The target is a DUF1488 domain-containing protein from Variovorax.

Target sequence: MTNAINLKDSHLIEFSVYSGGQRIICFIRYEALKDHLGATSGSVVDVLEANRGCIDPVAIRVANRTPDGGHVIVETSDL

Starting binder sequence: MSRKSKKKILDIFILLADEIEKRFISKDQKQILQDFKDLAKRAKESDLSTEEWFDLYDFLRDALQEAENQ

Predicted complex (target, then binder):
């Protein structure tokens, strides 16, 4: 498992999930963490890491509907 | 790994590199980051396995984060 990378200018966090042994590189928007999980801009990485149990399945669902070559982005509406 | 998947990983790496580069304060750190970006671009022409691509990606990610945290 790799550490998440905080993209402060884009307001995204990059992280990886694993499904069926396959690694999927994903992003989640700051707004999803702030609006649904109580994050602030200073706590978004900590909130993501504390909530991976519910976020990872959501990211896998988004990945399943993302066209090949498209980026997997968890939006506010996905939580 | 498909060509589309390799391209996607490299695009994500370039996105990460550009974001973190804005935080570098020294010429040496900027050069190191540029060398890693150049390596990543050349690696897309390589015939690496999926595992080797992710290992390279993780190595470059870790190098970028280390440079940010100097």

All structures and effects here are computed, not measured by experiment.

The starting binder is the incumbent, the best design so far, and each variant is made from the incumbent and compared with it. Binder R61 forms a salt bridge with target E14, hydrogen-bonds to T2 and the N3 backbone, and touches I5. Which direction does predicted affinity move with R61M?

Prediction: Sharply downward. The variant has no reliable placement on the target. Methionine keeps a long side chain but lacks arginine's charge and hydrogen-bond donors, so those polar contacts probably anchor helix 3.

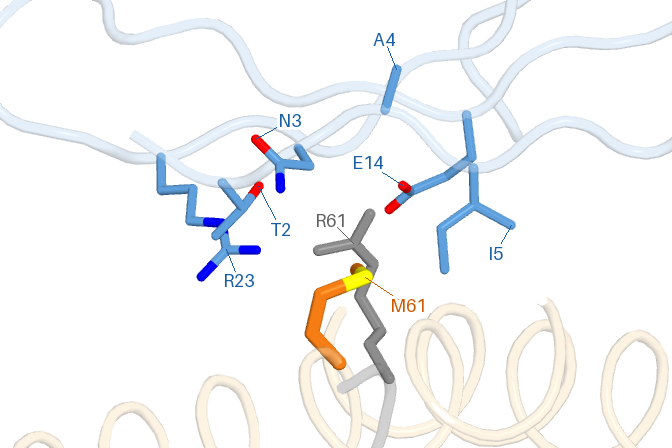
R61M overlaid on the earlier pose near target T2, N3, I5 and E14, with the old side chain gray, the new one orange and target residues blue. Throughout, dashed lines are the polar contacts of just the one model drawn; the description keeps to bonds found in a majority of the models.

Binder I12 lies against target I25, F27 and H71, binder K22 pairs with target D9, and binder F54 rests on target R23 and I25. Would I12L/K22V/F54S be expected to bind less well than the incumbent?

Prediction: Yes, less well. The binding position becomes uncertain. Losing the aromatic ring or the salt bridge could explain this, but the mutations cannot be separated.

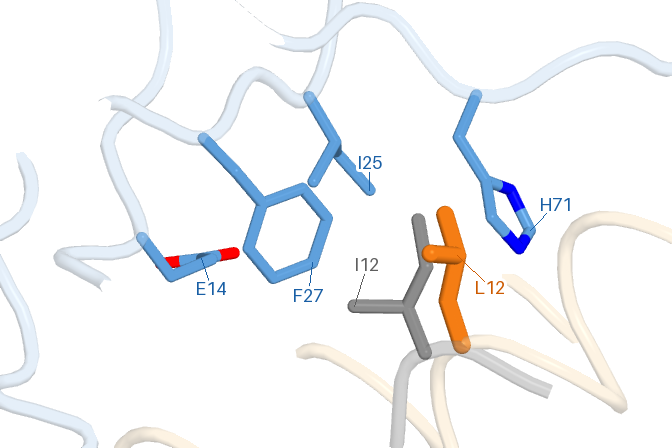
I12L with target E14, I25, F27 and H71.

Binder K4 touches target D68, and binder E19 hydrogen-bonds to the target's K8–S10 loop. What happens to modelled binding with K4Y/E19Q/K22A/F54Y, which also alters the contacts of binder K22 with target D9 and binder F54 with target R23 and I25?

Prediction: Binding probably deteriorates. No dependable pose emerges. Removing lysines beside target aspartates may cost attraction, though any of the mutations could contribute.

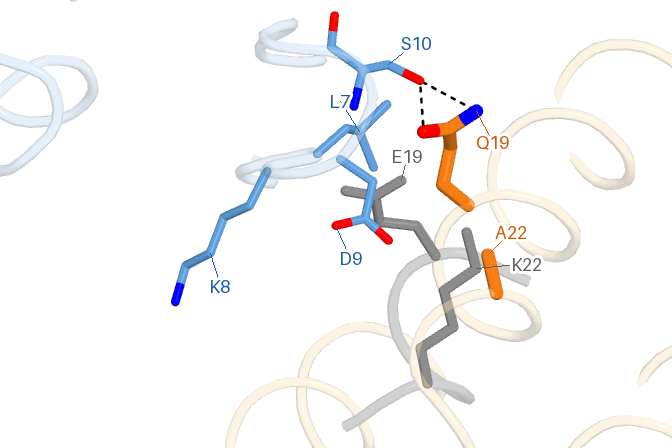
E19Q and K22A beside target L7, K8, D9 and S10.

Binder L15 touches target F27, and binder L16 touches target I5, L7 and E14. With L15F/L16A/K22P/R61F, which also replaces the salt-bridging K22 and R61, would the modelled binder hold on more firmly?

Prediction: No, far less firmly. The complex is poorly defined. Losing R61 is costly even alone, and proline may additionally distort helix 1.

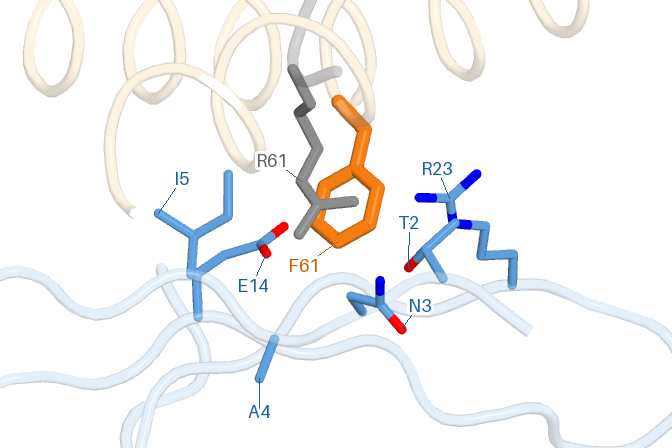
R61F overlaid on the earlier pose near target N3, I5, E14 and R23.

Binder E68, near the end of helix 3, has no consistent contact with the target. Which way does predicted affinity move with E68N?

Prediction: Upward, and this variant becomes the incumbent. Binder N68 hydrogen-bonds to the target N6 backbone and touches target K8, while binder L64 gains contact with target I5. Unlike glutamate, asparagine can donate a hydrogen bond, which may help secure the helix end.

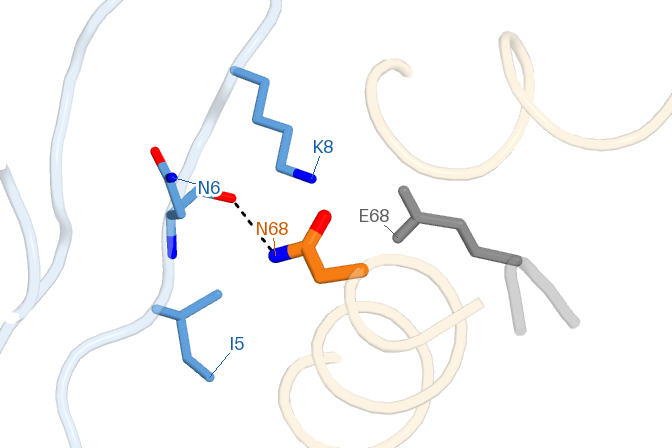
E68N beside target I5, N6 and K8, with the old binder overlaid on the new pose.

Binder K8 contacts target G69–H71, binder D11 grazes target H71, binder L15 now touches target L7 and F27, and binder N68 holds the target N6 backbone. Is K8Y/D11Q/L15H/N68W expected to bind less well?

Prediction: Yes, less well. The binder shifts. Its Y8 and Q11 only brush the target, H15 meets target F27 and H71, and W68 finds no stable partner. Binder E19 also loses backbone hydrogen bonds. The larger side chains seem not to replace the lost polar contacts.

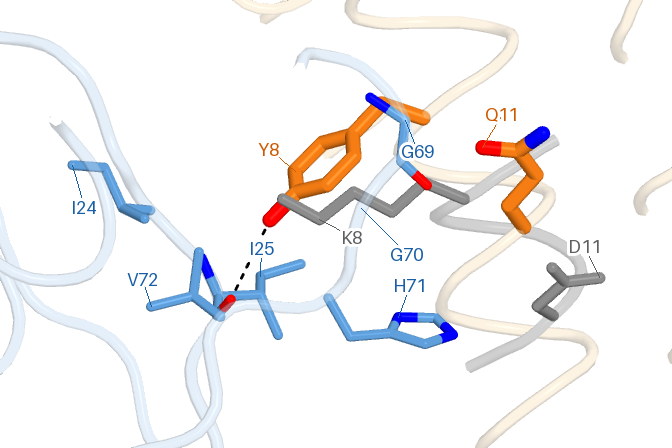
K8Y and D11Q near target I25, G69, G70, H71 and V72.

What happens to modelled binding when binder L15, which lies against target L7 and F27, is changed alone by L15I?

Prediction: Binding probably stays level, and the incumbent remains. Isoleucine only skims target L7 and leaves F27, suggesting that this packing contributes little in the present pose.

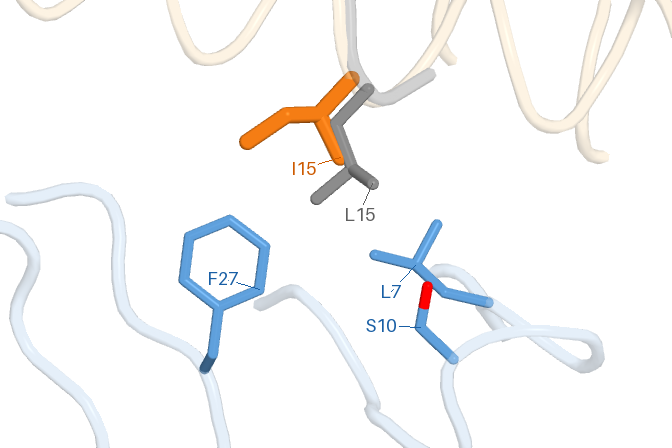
L15I with target L7, S10 and F27.

Binder I12 sits against target I25, F27 and H71. Would I12A give a firmer predicted hold?

Prediction: No, about as firm as before, so it is not kept. Alanine still reaches target I25 and F27, although binder K8 loses its packing against target G69–H71. A methyl group appears sufficient here.

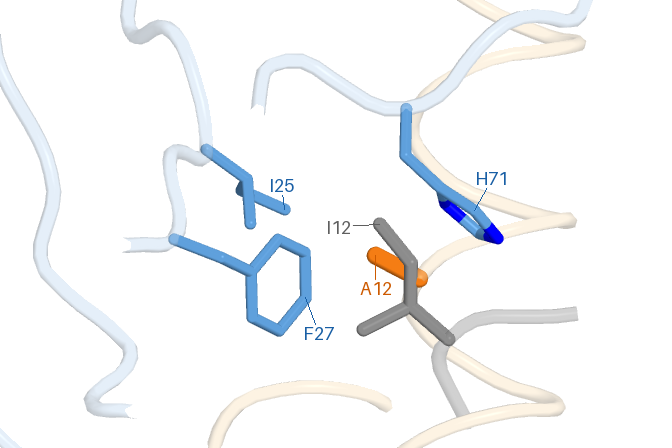
I12A with target I25, F27 and H71.

Binder K22 pairs with target D9, binder R61 pairs with target E14, and binder L64 and Q65 touch target I5. Where does predicted affinity go with K22E/R61N/L64Y/Q65L?

Prediction: Steeply downward. The binder cannot be placed with confidence. Both salt-bridging side chains are gone, and E22 would face a like charge on target D9. Again, losing R61 could be enough.

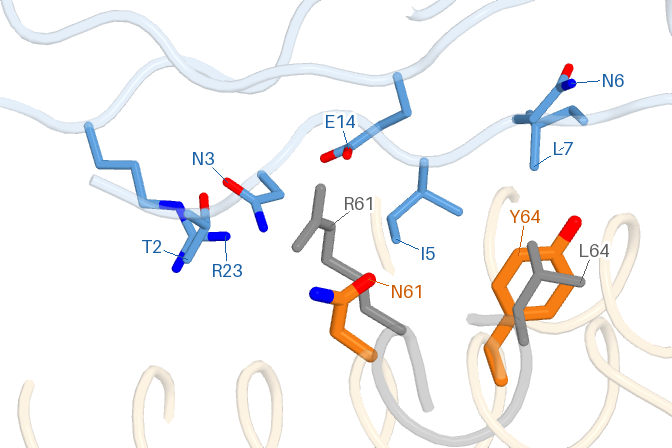
R61N and L64Y overlaid on the earlier pose near target N3, I5, L7 and E14.

Binder E19 hydrogen-bonds to target K8–S10, and binder R23 lies near the like-charged target K8. Binder F54 and D58 both engage target R23, through packing and a salt bridge respectively. Would E19Y/R23K/F54L/D58E be predicted to bind less well?

Prediction: Yes, much less well. No trustworthy pose results. Every charge except that of E19 is preserved, so side-chain size and reach may matter, but no single mutation can be blamed.

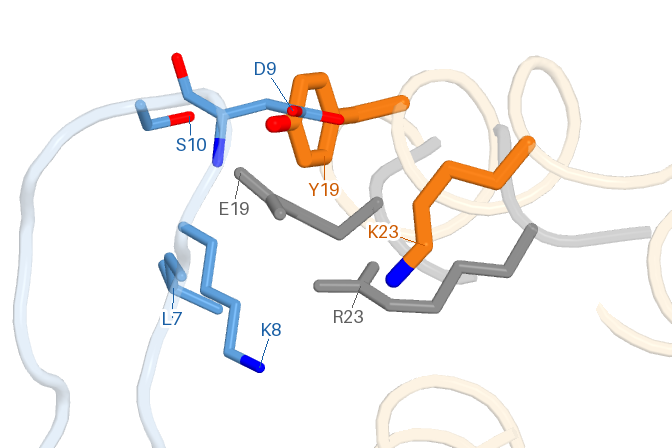
E19Y and R23K overlaid on the earlier pose beside target L7, K8, D9 and S10.

Binder K4 touches target D68, while binder E19, K22 and R23 face the target's K8–S10 loop. How does modelled binding respond to K4Y/E19Q/K22R/R23I?

Prediction: It probably deteriorates. Binder Y4 reaches target I24 and the I25 backbone, but Q19 keeps only the contact with target L7. Binder R22 and I23 touch target D9 without a salt bridge. The new contacts apparently fail to repay the polar ones lost at this loop.

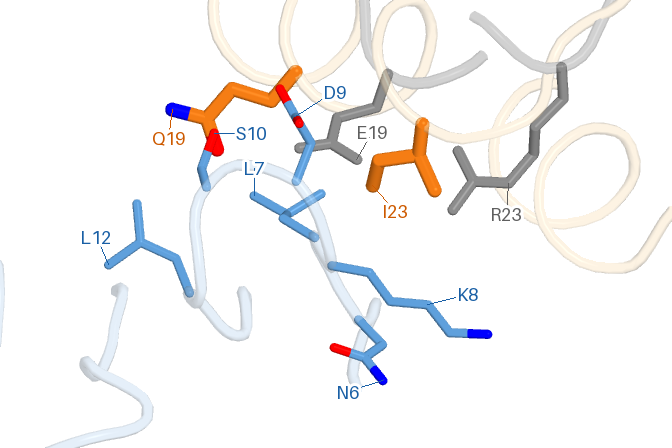
E19Q and R23I near target L7, K8, D9 and S10.

Binder D58 forms a salt bridge with target R23. With D58Y, would the modelled binder hold the target more firmly?

Prediction: No, far less firmly. This mutation alone leaves the pose unresolved. Tyrosine removes the negative charge and adds bulk, and either change could disrupt the pairing with arginine.

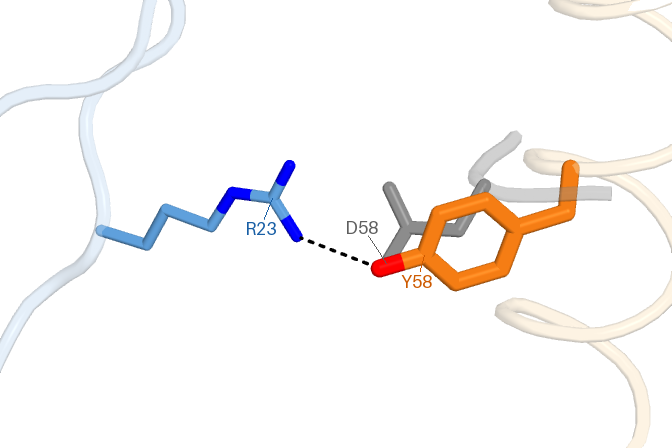
D58Y beside target R23.

Binder E19 hydrogen-bonds to the target's K8–S10 backbone and the S10 side chain, but sits near the like-charged D9. Which direction does predicted affinity take with E19N?

Prediction: It stays put, as does the incumbent. Asparagine retains hydrogen bonds to target D9 and S10 and removes the repulsion, while binder N68 loses its backbone bond. Hydrogen bonding seems more important at position 19 than charge.

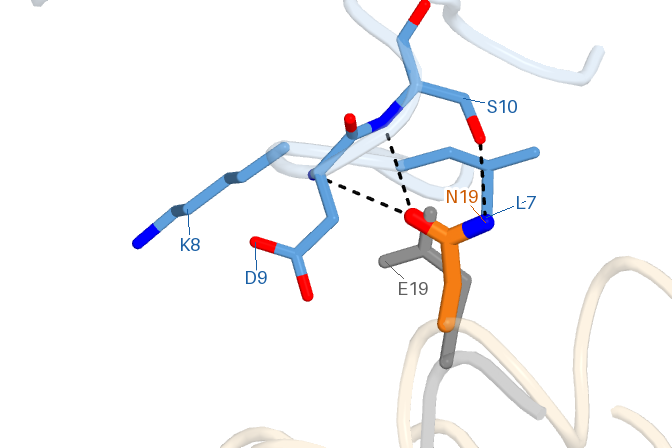
E19N with target L7, K8, D9 and S10.

Binder K8 contacts target G69–H71, binder D11 grazes target H71, binder I12 touches target I25, F27 and H71, and binder D38 in helix 2 has no regular partner. Would K8N/D11S/I12A/D38K be expected to bind less well?

Prediction: No, it would bind much better, and it becomes the incumbent. Binder N8 touches target I24 and I25 and hydrogen-bonds to the I25 backbone. Binder S11 hydrogen-bonds to target G70 and, through its own backbone, to H71. Binder A12 keeps target I25 and F27, and K38 makes no lasting contact. Smaller side chains may let helix 1 settle close enough to reach the target backbone. I12A alone was neutral, so the gain probably needs some of the other mutations.

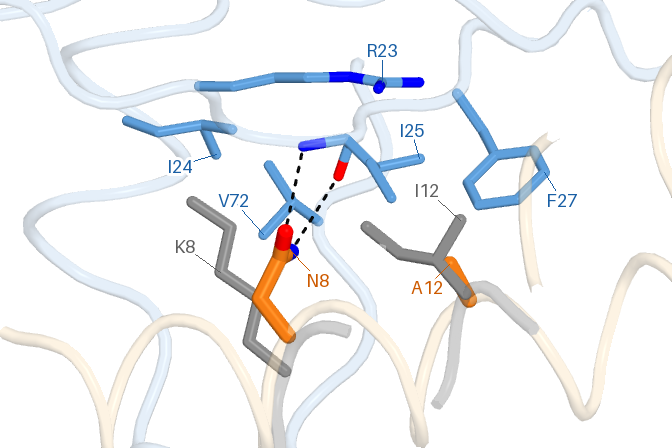
K8N and I12A near target I24, I25, F27 and V72, with the old binder overlaid on the new pose.

Binder I14 now touches target H71, binder L15 touches target F27 and H71, and binder S26 has no steady partner. What happens to modelled binding with I14E/L15I/S26K?

Prediction: Binding probably improves, making this the incumbent. Binder E14 stays against target H71, and I15 adds target I73. Binder K26 and R23 both form salt bridges with target D9, and binder I9 gains contact with target I25. Extra positive charge around D9 is a plausible cause. L15I was neutral earlier, but is not tested alone in this setting.

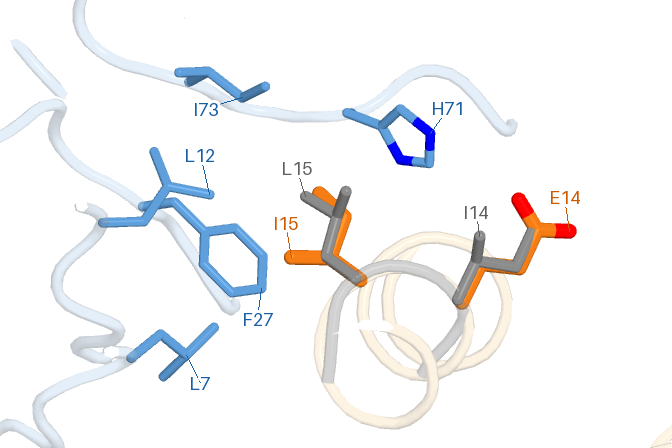
L15I and I14E near target L7, F27, H71 and I73.

Binder I20, in helix 1, makes no consistent target contact. Would I20L make the predicted hold firmer?

Prediction: No, less firm, and it is not kept. Leucine also stays clear of the target, yet binder K26 loses its salt bridge and binder I9 its contact with target I25. The effect looks indirect, perhaps arising from how the binder's helices pack together.

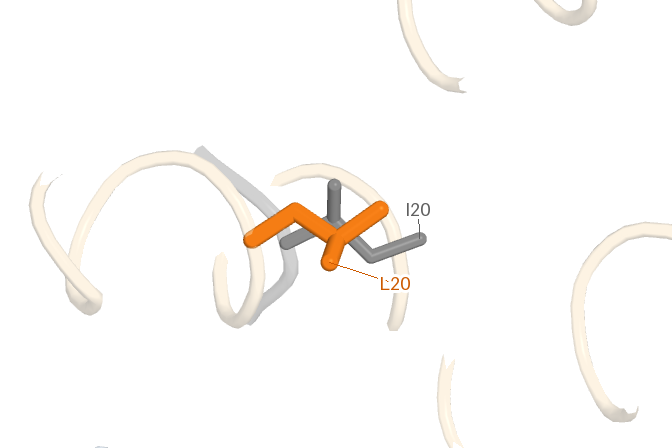
I20L, with no target residue close enough to be drawn.

Binder I9 rests against target I25. Which way does predicted affinity move with I9L?

Prediction: Sharply downward. Leucine still touches target I25, but binder M1 loses target Q22, binder S11 loses its packing on target G69, and binder K22 loses a hydrogen bond to target S10. The different branching may nudge helix 1, though the contacts do not fully explain so large a drop.

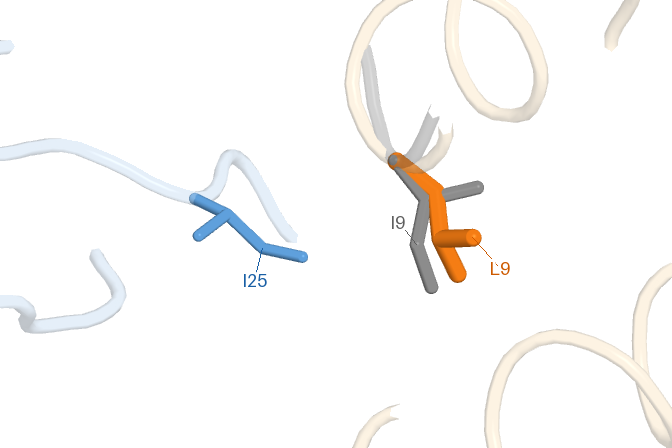
I9L beside target I25.

The best design carries K8N/D11S/I12A/I14E/L15I/S26K/D38K/E68N. It has a confidently modelled interface and is predicted to bind far better than the starting binder.

Final sequence: MSRKSKKNILSAFEILADEIEKRFIKKDQKQILQDFKKLAKRAKESDLSTEEWFDLYDFLRDALQEANNQ

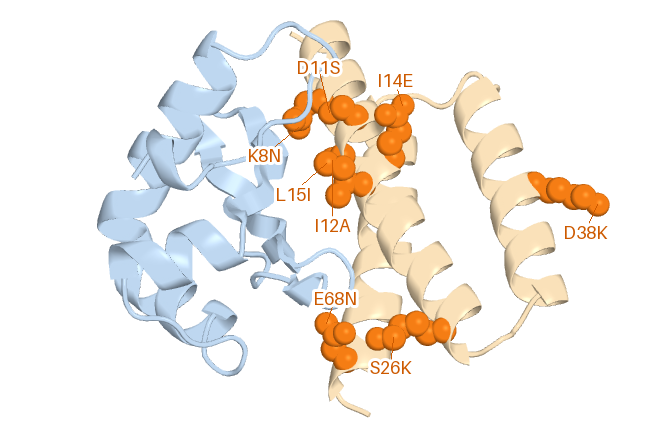
The final complex, with the target pale blue, the binder pale orange and side chains that differ from the start shown as orange spheres.

On helix 3, the predictions favor charges that complement the target: arginine at binder position 61 for target E14, and aspartate at 58 for target R23. Binder F54 and Y57 cover target I25 beside these pairs, though neither is tested alone. Asparagine at binder position 68 suits the target N6 backbone.

On helix 1, they favor small polar residues at 8 and 11 that reach the backbone of target I25 and G70, together with alanine at 12 over target I25 and F27, although this evidence comes from a combined change. An aliphatic residue at binder position 15 suits the surface around target F27. The target's K8–S10 loop appears to want a hydrogen-bonding residue such as glutamate or asparagine at binder position 19, with positive charges at 22, 23 and 26 around target D9.

The predictions argue against hydrophobic replacements for binder R61 or D58, and against combinations that trade polar contacts for bulky aromatic rings. They also favor keeping isoleucine at binder positions 9 and 20, where even leucine weakens computed binding.